Residue changes in an antibody Fv against a G3BP-like NTF2 domain

The target was the NTF2 domain of the putative G3BP-like protein from Schizosaccharomyces pombe.

Target sequence: IGWMFVQEYYTYLNKEPNRLHCFYTKKSTLIHGDEGESISLCHGQQEIHNKILDLDFQNCKVLISNVDSLASSNGGIVIQVLGEMSNKGKLSRKFAQTFFLAEQPNGYFVLNDIFRF

Starting Fv: VH: EVQLLESGGGLVQPGGSLRLSCAASGFTFSSYKMSWVRQAPGKGLEWVSSINKDGTNRYYADSVKGRFTISRDNSKNTLYLQMNSLRAEDTAVYYCARYDYFGSIMRLVMDVWGQGTTVTVSS VL: QAVLTQPASLSASPGASASLTCTLRSGINVLDHYIYWYQQKPGSPPQYLLRYDSDLNKQQGSGVPSRFSGSKDASANAGILLISGLQSEDEADYYCMIYHDDSYVFGGGTKLTVL

This is the structural model for those sequences.
Amino acid sequence: IGWMFVQEYYTYLNKEPNRLHCFYTKKSTLIHGDEGESISLCHGQQEIHNKILDLDFQNCKVLISNVDSLASSNGGIVIQVLGEMSNKGKLSRKFAQTFFLAEQPNGYFVLNDIFRF
Amino acid sequence: EVQLLESGGGLVQPGGSLRLSCAASGFTFSSYKMSWVRQAPGKGLEWVSSINKDGTNRYYADSVKGRFTISRDNSKNTLYLQMNSLRAEDTAVYYCARYDYFGSIMRLVMDVWGQGTTVTVSS
Amino acid sequence: QAVLTQPASLSASPGASASLTCTLRSGINVLDHYIYWYQQKPGSPPQYLLRYDSDLNKQQGSGVPSRFSGSKDASANAGILLISGLQSEDEADYYCMIYHDDSYVFGGGTKLTVL
């Protein structure tokens, strides 16, 4: 399950980043920033969409070194990804991204997303 | 061969109760989300209810909330729909369906359907 | 205000193509939704055909011929099922479906006749 999600998510990030917000709902929250950066929480699908557009992913290539997944409360799944990404052909940067996937009738959605370089 | 076989349909009066069963075979039942979808005579399809693989999350259409209860017994490979306070508008063929991932855990597909069982609610 | 609207019927000749439309209600954008398509023949349960979001994100049901394909018409706010090279066995009811507002919603169905 964890690898299936990770493959789908980063494929969208690479090929159709303007559709990445479809992984989230109005209940979702996201943090995205550098290590140690003071940042505000994005709340809800629209704020998350705006944040992703501002990040301006263009041909962003992702190399994943680790994927861990753990079953959690109420059928949820915690996923941690360690890897490197190169956006716009620039030098790759290491990152950690933690997802909490919650269930809905149509499958899982990203309830929580924490990304740090 | 993957099969789903519904049973328990019949004629019932308004206000009555009925329990549908769906027997699963040919796959690991406990690994799959399941749903009920109904079709009134001469009408289109209507989603009724869904349940996750261990039964901890259950979902209902607004038209049946508080009256219907979905459940499963993974030791018997069986899905259930308890229907209470039945109304004439609940008259339909009831299908059980299995979800499949087809490469996405976020965009599930109801891919395997049973033949259906008929529920008629009539005075 | 139905969430999904499909024409009640459509006719086409063997060997021709049929374009079945599924129009979303104003306020629901087709570009934000995966469109699912099902075929149902008389006396039988529905059968999954395909799921379409974009040409890069689409999925064909097991054993479904490639002459069945999906697309979207953003200007009409509609999902489209294209069936090319029509065969007599394609005569059936066709339903679109989306996941919307915490539930699955089906269209009313289109009866396709192959004459």
């Amino acid at each position: 399950i964890g690898w299936m999600f990770v493959q789908e998510y980063y494929t969208y990030l690479n090929k159709e980043p303007n559709r990445l917000h479809c992984f989230y709902t109005k209940k979702s929250t996201l943090i995205h920033g550098d290590e140690g950066e003071s940042i505000s929480l994005c709340h809800g699908q629209q704020e998350i969409h705006n944040k992703i557009l501002d990040l301006d992913f263009q041909n962003c290539k992702v190399l994943i070194s680790n994927v861990d997944s753990l079953a959690s409360s109420n059928g949820g799944i915690v996923i941690q990804v360690l890897g490197e990404m190169s956006n716009k052909g620039k030098l790759s940067r290491k990152f950690a991204q933690t997802f909490f996937l919650a269930e809905q009738p149509n499958g899982y959605f990203v309830l929580n997303d924490i990304f740090r370089f | 061969e993957v099969q789903l076989l519904e049973s328990g349909g019949g004629l019932v009066q308004p206000g009555g109760s009925l329990r549908l069963s769906c027997a699963a075979s040919g796959f690991t039942f406990s690994s799959y989300k399941m749903s009920w979808v109904r079709q009134a005579p001469g009408k289109g399809l209507e989603w009724v209810s869904s349940i996750n693989k261990d039964g901890t999350n259950r979902y209902y259409a607004d038209s049946v909330k508080g009256r219907f209860t979905i459940s499963r017994d993974n030791s018997k490979n069986t899905l259930y729909l308890q229907m209470n306070s039945l109304r004439a508008e609940d008259t339909a063929v009831y299908y059980c369906a299995r979800y499949d991932y087809f490469g996405s855990i976020m965009r599930l597909v109801m891919d395997v359907w049973g033949q259906g069982t008929t529920v008629t609610v009539s005075s | 205000q139905a969430v999904l609207t499909q024409p009640a019927s459509l006719s086409a000749s063997p060997g021709a193509s049929a374009s079945l439309t599924c129009t979303l209600r104003s306020g629901i954008n087709v570009l934000d939704h995966y469109i699912y398509w099902y075929q149902q023949k008389p006396g039988s349960p529905p059968q999954y055909l395909l799921r379409y979001d974009s040409d890069l994100n689409k999925q064909q049901g097991s054993g479904v011929p490639s002459r069945f394909s999906g697309s979207k018409d953003a200007s009409a706010n509609a999902g489209i099922l294209l069936i090319s090279g029509l065969q007599s066995e394609d005569e059936a009811d066709y339903y679109c479906m989306i996941y919307h507002d915490d539930s699955y919603v089906f269209g009313g169905g289109t009866k396709l006749t192959v004459l």

All structures and effects on binding described here came from computation, not from experiment.

The first mutant, L:N57->S, was predicted to be tolerated, with no advantage over the starting design, which remained the parent. (H: and L: mark the binder's heavy and light chains, target residues have no prefix, and numbering is sequential along each chain.) In this CDR-L2 position, serine lay against Y12 on a target helix and hydrogen-bonded to it, just as asparagine had.

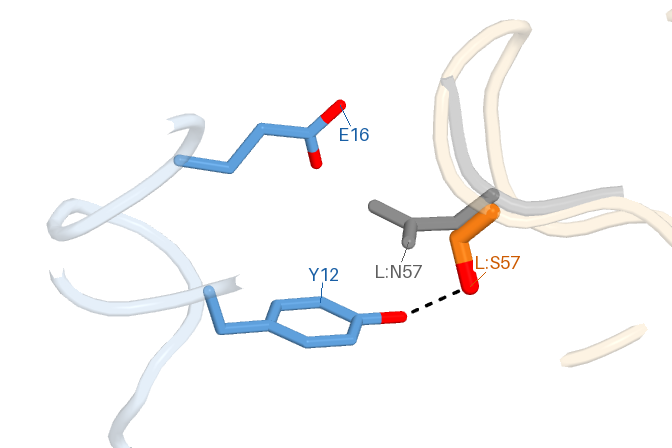
L:N57->S beside Y12 and E16, with the old side chain in gray, the new one in orange and target residues in blue. Here and below, any dashes link polar atoms that lie close in one sampled model; the discussion ignores those that don't recur across predictions.

L:Y104->S, in CDR-L3, left predicted binding about the same. Tyrosine had covered P105 and N106 in a target loop and hydrogen-bonded to both, whereas serine only grazed N106. New contacts from H:K33, H:S50 and H:Y99 to that loop may have compensated.

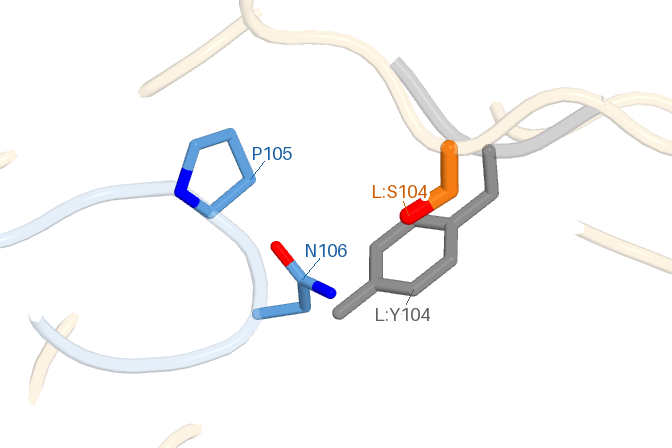
L:Y104->S with target residues P105 and N106.

H:M106->Y, in CDR-H3, gave a poorer predicted binder. Methionine had nestled among the aromatic residues F5, F23, Y108 and F109. Of these, tyrosine kept only F23, instead contacting E8 and C22 and hydrogen-bonding to Y12. A flexible, nonpolar side chain probably fitted the aromatic cluster better than a rigid ring with a polar tip.

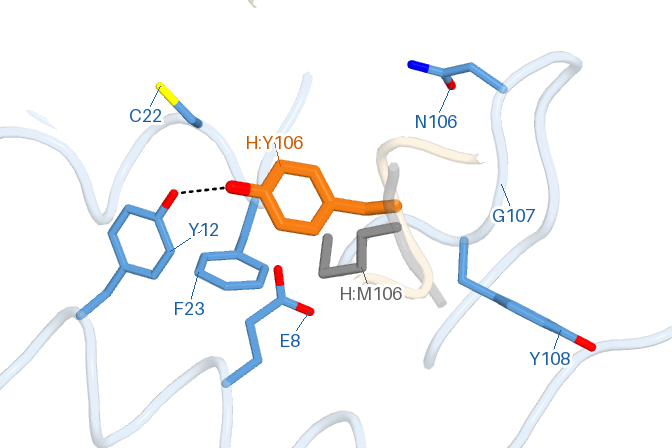
H:M106->Y among target residues including E8, Y12, C22, F23 and Y108.

H:Y59->L, in CDR-H2, was predicted to be severely damaging. The tyrosine had rested on both Q104 and P105, but leucine reached only P105, and nearby H:N57 lost its hydrogen bonds to E103 and the N74 backbone. The broad ring may have supported this edge of the interface in a way that a branched side chain could not.

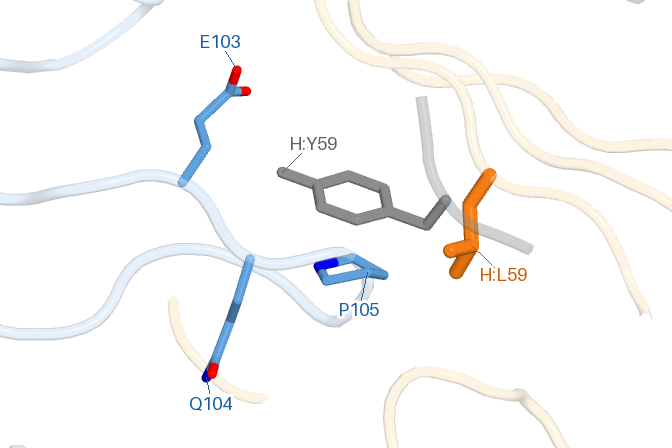
H:Y59->L next to target residues E103, Q104 and P105.

With H:I105->F, in CDR-H3, predicted binding was essentially unchanged. Phenylalanine preserved the contacts with I1, M4, F5 and Y108, along with the main-chain hydrogen bond to Y108, and extended to I77 and L101. This hydrophobic patch apparently had room for a ring, though the extra reach brought no net benefit.

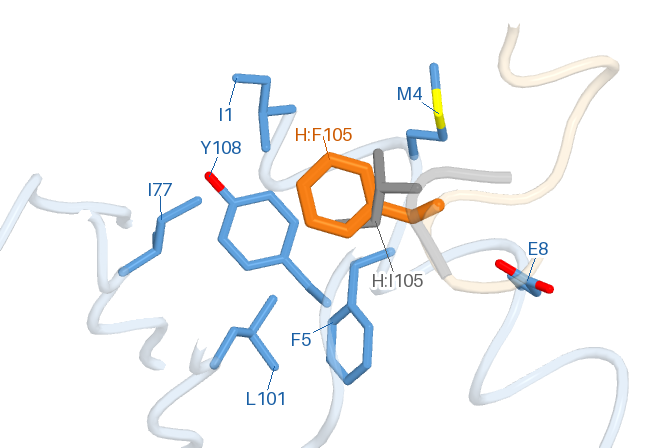
H:I105->F with target residues including I1, M4, F5, I77, L101 and Y108.

L:Y104->T was expected neither to help nor to hurt. Threonine made no consistent contact with the target, while H:Y99 picked up a contact with N106. As with serine, the result suggested that the tyrosine's interactions with P105 and N106 were dispensable or easily replaced.

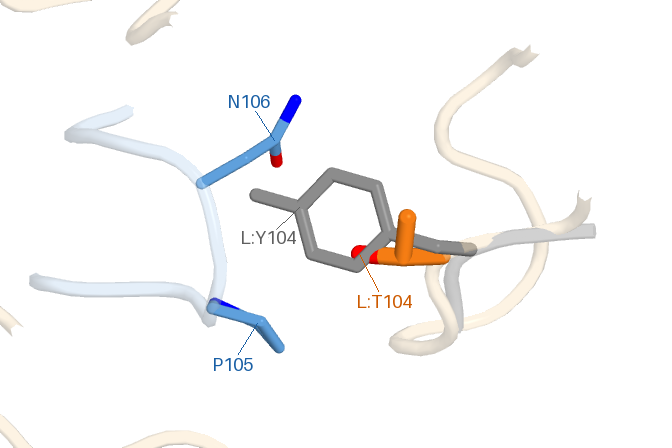
L:Y104->T near target residues P105 and N106.

H:I105->V was predicted to be tolerated, without improvement. Although smaller, valine still touched I1, M4, F5 and Y108 and kept the backbone pairing with Y108. Taken with the phenylalanine result, this suggested that the patch accepted hydrophobic side chains of quite different sizes.

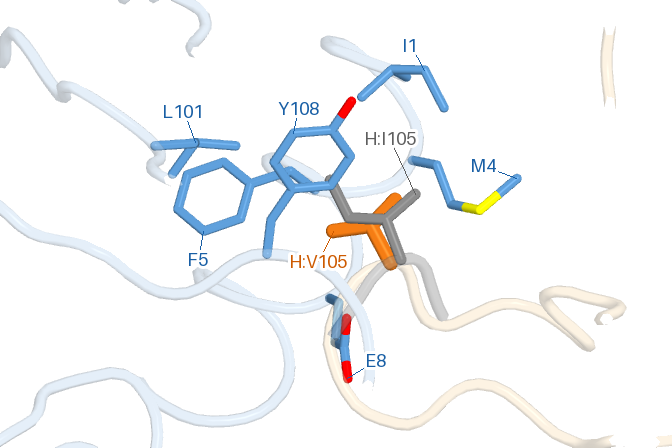
H:I105->V and target residues I1, M4, F5, E8, L101 and Y108.

H:Y59->E was expected to hurt binding. Like leucine, glutamate held on to P105 but not Q104, and the same H:N57 hydrogen bonds disappeared. A negative charge near E103 could have been unfavorable, but uncharged leucine fared worse still, so loss of the ring was the likelier common cause.

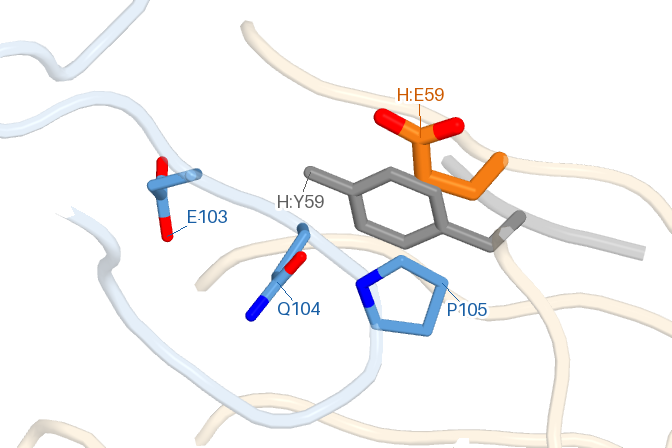
H:Y59->E alongside target residues E103, Q104 and P105.

L:N57->F produced a better predicted binder and became the parent. Asparagine had engaged only Y12. Phenylalanine gave up the hydrogen bond but spread across T11, Y12, K15 and E16. Even charged residues have nonpolar stretches in their side chains, and covering these together with the Y12 ring plausibly outweighed the lost polar interaction.

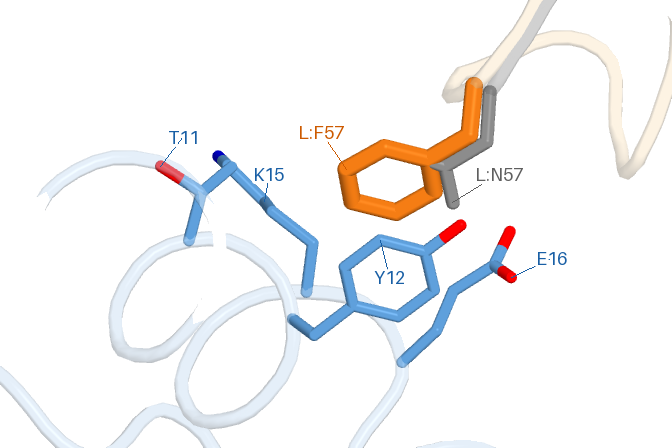
L:N57->F with target residues T11, Y12, K15 and E16.

L:D53->F, also in CDR-L2, was predicted to be advantageous and was carried forward with L:F57. Aspartate had formed a salt bridge with R19 and a hydrogen bond to Y12, but it also sat close to the negative E16. Phenylalanine lay against Y12 and R19 instead. Relief of repulsion and added nonpolar contact may both have contributed, and this change could not separate the two.

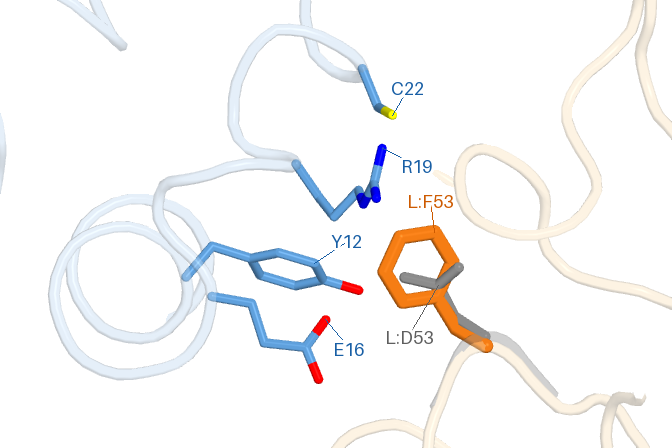
L:D53->F amid target residues Y12, E16, R19 and C22.

The CDR-L1 mutant L:D32->V was a poorer predicted binder than this new parent. Aspartate had paired with the charge of R19, hydrogen-bonded to H21 and touched C22. Valine merely brushed H21 and C22, so it probably sacrificed useful polar interactions for very little packing.

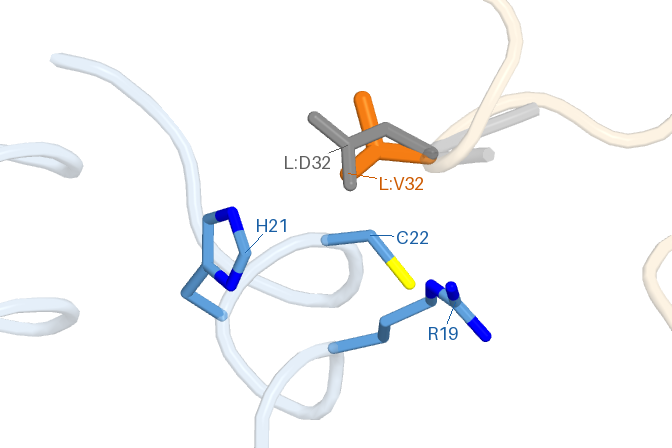
L:D32->V beside target residues R19, H21 and C22.

L:Y104->D was expected to help, and it joined the two phenylalanines in the parent. Aspartate gave up the tyrosine's contacts with P105 but still touched and hydrogen-bonded to N106, which serine and threonine had largely let go. Those two were tested in an earlier parent, however, and the contacts did not explain why aspartate beat tyrosine.

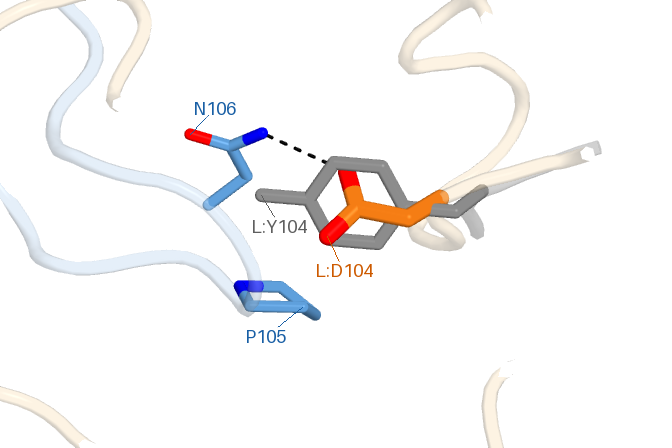
L:Y104->D next to target residues P105 and N106.

L:D32->W was predicted to be damaging. Tryptophan was large enough to lie across R19, H21 and C22, yet it replaced neither the salt bridge nor the hydrogen bond. With both a small and a large hydrophobic residue falling short, the carboxylate seemed to be what mattered here.

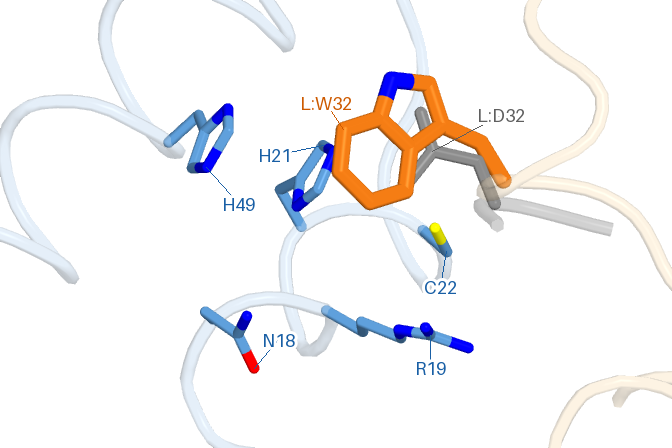
L:D32->W among target residues N18, R19, H21, C22 and H49.

H:G103->F, in CDR-H3, made no appreciable difference to predicted binding. Glycine had been only marginally in touch with M4 and E8, and the ring found no lasting partner on the target. Added hydrophobic bulk presumably offered little without a surface to bury it against.

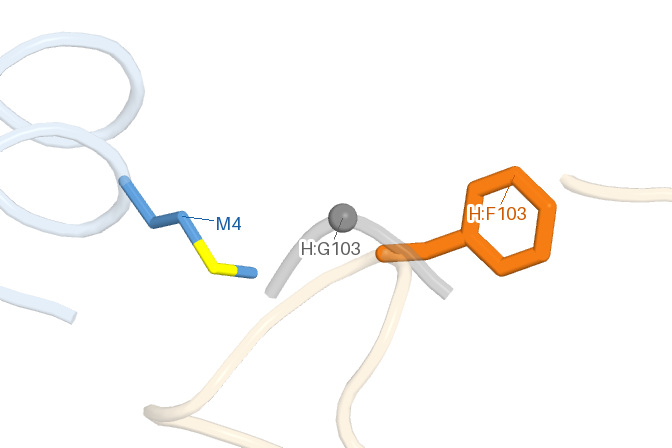
H:G103->F near target residue M4.

L:Y99->F, in CDR-L3, was predicted to be tolerated but no better than the parent. Phenylalanine sat against Q104, P105 and N106 as tyrosine had, suggesting that the ring did the work and the hydroxyl was optional.

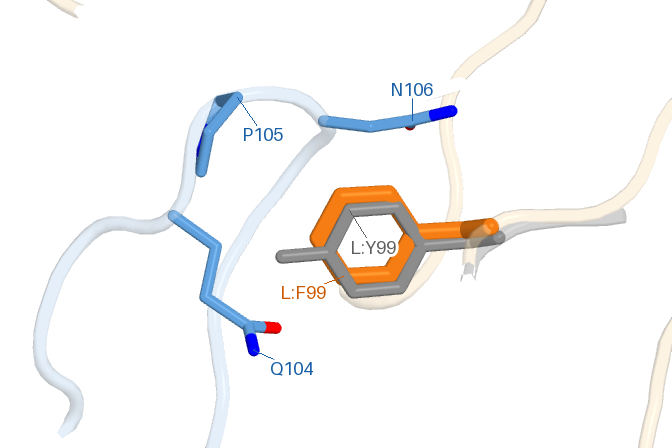
L:Y99->F with target residues Q104, P105 and N106.

L:D104->H was about as good a predicted binder as the parent, so aspartate stayed. Histidine remained against N106 without hydrogen-bonding to it, while H:R107 and H:L108 regained bonds to the target backbone. This argued against either the negative charge or the aspartate's hydrogen bond being essential to the earlier gain.

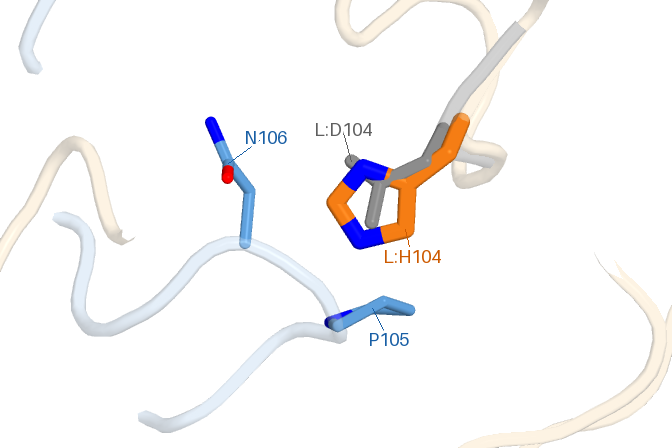
L:D104->H beside target residues P105 and N106.

For H:S104->N, in CDR-H3, the expected effect was neutral. Both side chains hydrogen-bonded to E8, and asparagine also leaned against it. Either small hydrogen-bond donor appeared able to satisfy this glutamate.

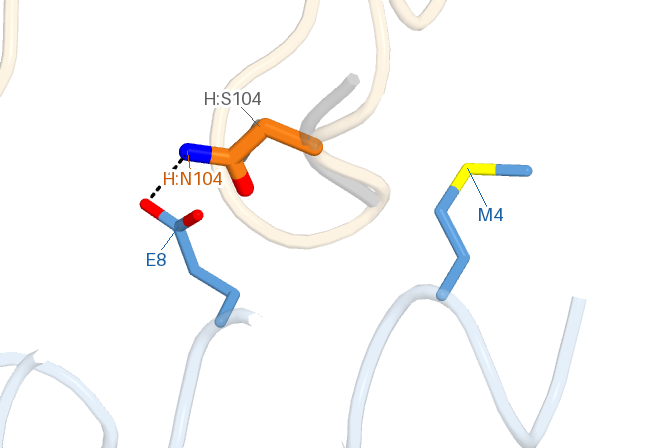
H:S104->N with target residues M4 and E8.

H:N57->L, in CDR-H2, was predicted to be tolerated, with no gain. Leucine traded the hydrogen bonds to E103 and the N74 backbone for simple contact with E103. Those same bonds had vanished in both H:Y59 mutants, so their loss alone probably did not account for the damage there, although the parent had since changed.

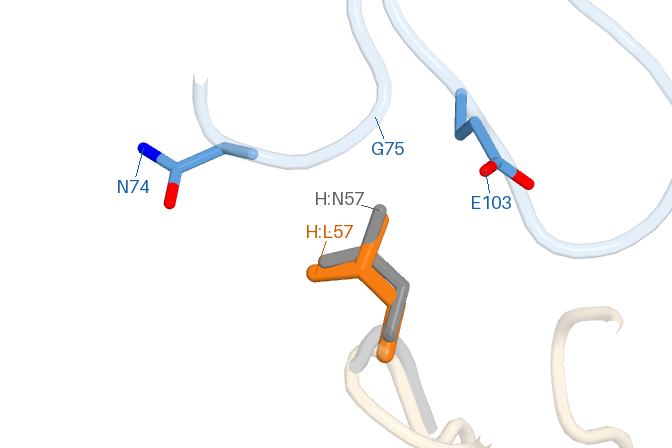
H:N57->L alongside target residues N74, G75 and E103.

L:F57->S gave a poorer predicted binder. Serine restored a hydrogen bond to Y12 but lost the ring's contacts with T11 and E16, and L:Y34 lost its own bond to Y12. Serine had matched asparagine earlier and now trailed phenylalanine, consistent with this site rewarding surface coverage over hydrogen bonding.

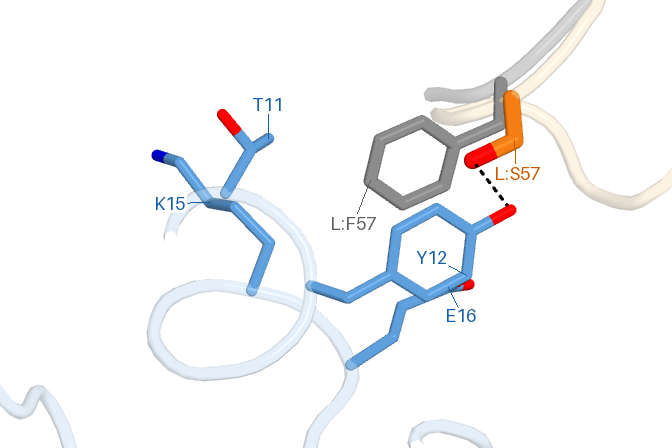
L:F57->S near target residues T11, Y12, K15 and E16.

The best design overall carried L:D53->F, L:N57->F and L:Y104->D, with the heavy chain unchanged. It was a far better predicted binder than the starting Fv, and its interface was modelled with confidence.

Final Fv: VH: EVQLLESGGGLVQPGGSLRLSCAASGFTFSSYKMSWVRQAPGKGLEWVSSINKDGTNRYYADSVKGRFTISRDNSKNTLYLQMNSLRAEDTAVYYCARYDYFGSIMRLVMDVWGQGTTVTVSS VL: QAVLTQPASLSASPGASASLTCTLRSGINVLDHYIYWYQQKPGSPPQYLLRYFSDLFKQQGSGVPSRFSGSKDASANAGILLISGLQSEDEADYYCMIYHDDSDVFGGGTKLTVL

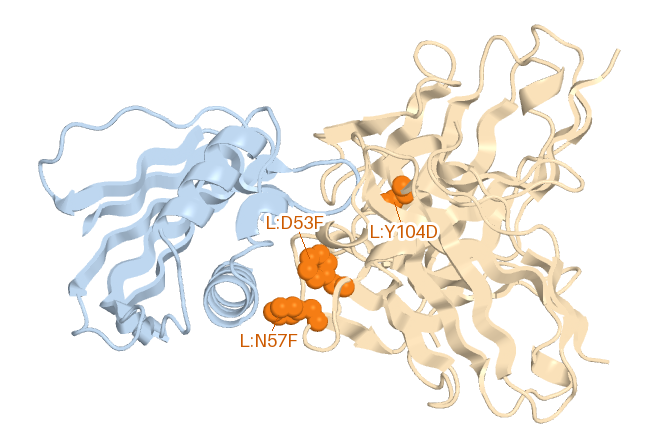
The whole final complex, with the target in pale blue, the binder in pale orange and side chains that differ from the start as orange spheres.

Against this target, the predictions favored aromatic side chains at L:53 and L:57, covering Y12 and its neighbors T11, E16 and R19, over the small polar residues tried there. They also favored aspartate at L:32, facing R19 and H21. Salt bridges to the same arginine thus had to be judged separately: the aspartate close to E16 was worth replacing, while the one that also bonded to H21 was worth keeping.

On the heavy chain, the predictions favored a flexible methionine at H:106 in the cluster of F5, F23, Y108 and F109, and a tyrosine ring at H:59 across Q104 and P105. Beside N106, aspartate at L:104 was preferred to tyrosine, and histidine did about as well as aspartate. There was more freedom elsewhere, with valine, isoleucine or phenylalanine serving at H:105, serine or asparagine at H:104, asparagine or leucine at H:57, and tyrosine or phenylalanine at L:99. The changes to avoid, by these predictions, were tyrosine at H:106, leucine or glutamate at H:59, hydrophobic replacements at L:32 and a return to a small polar side chain at L:57.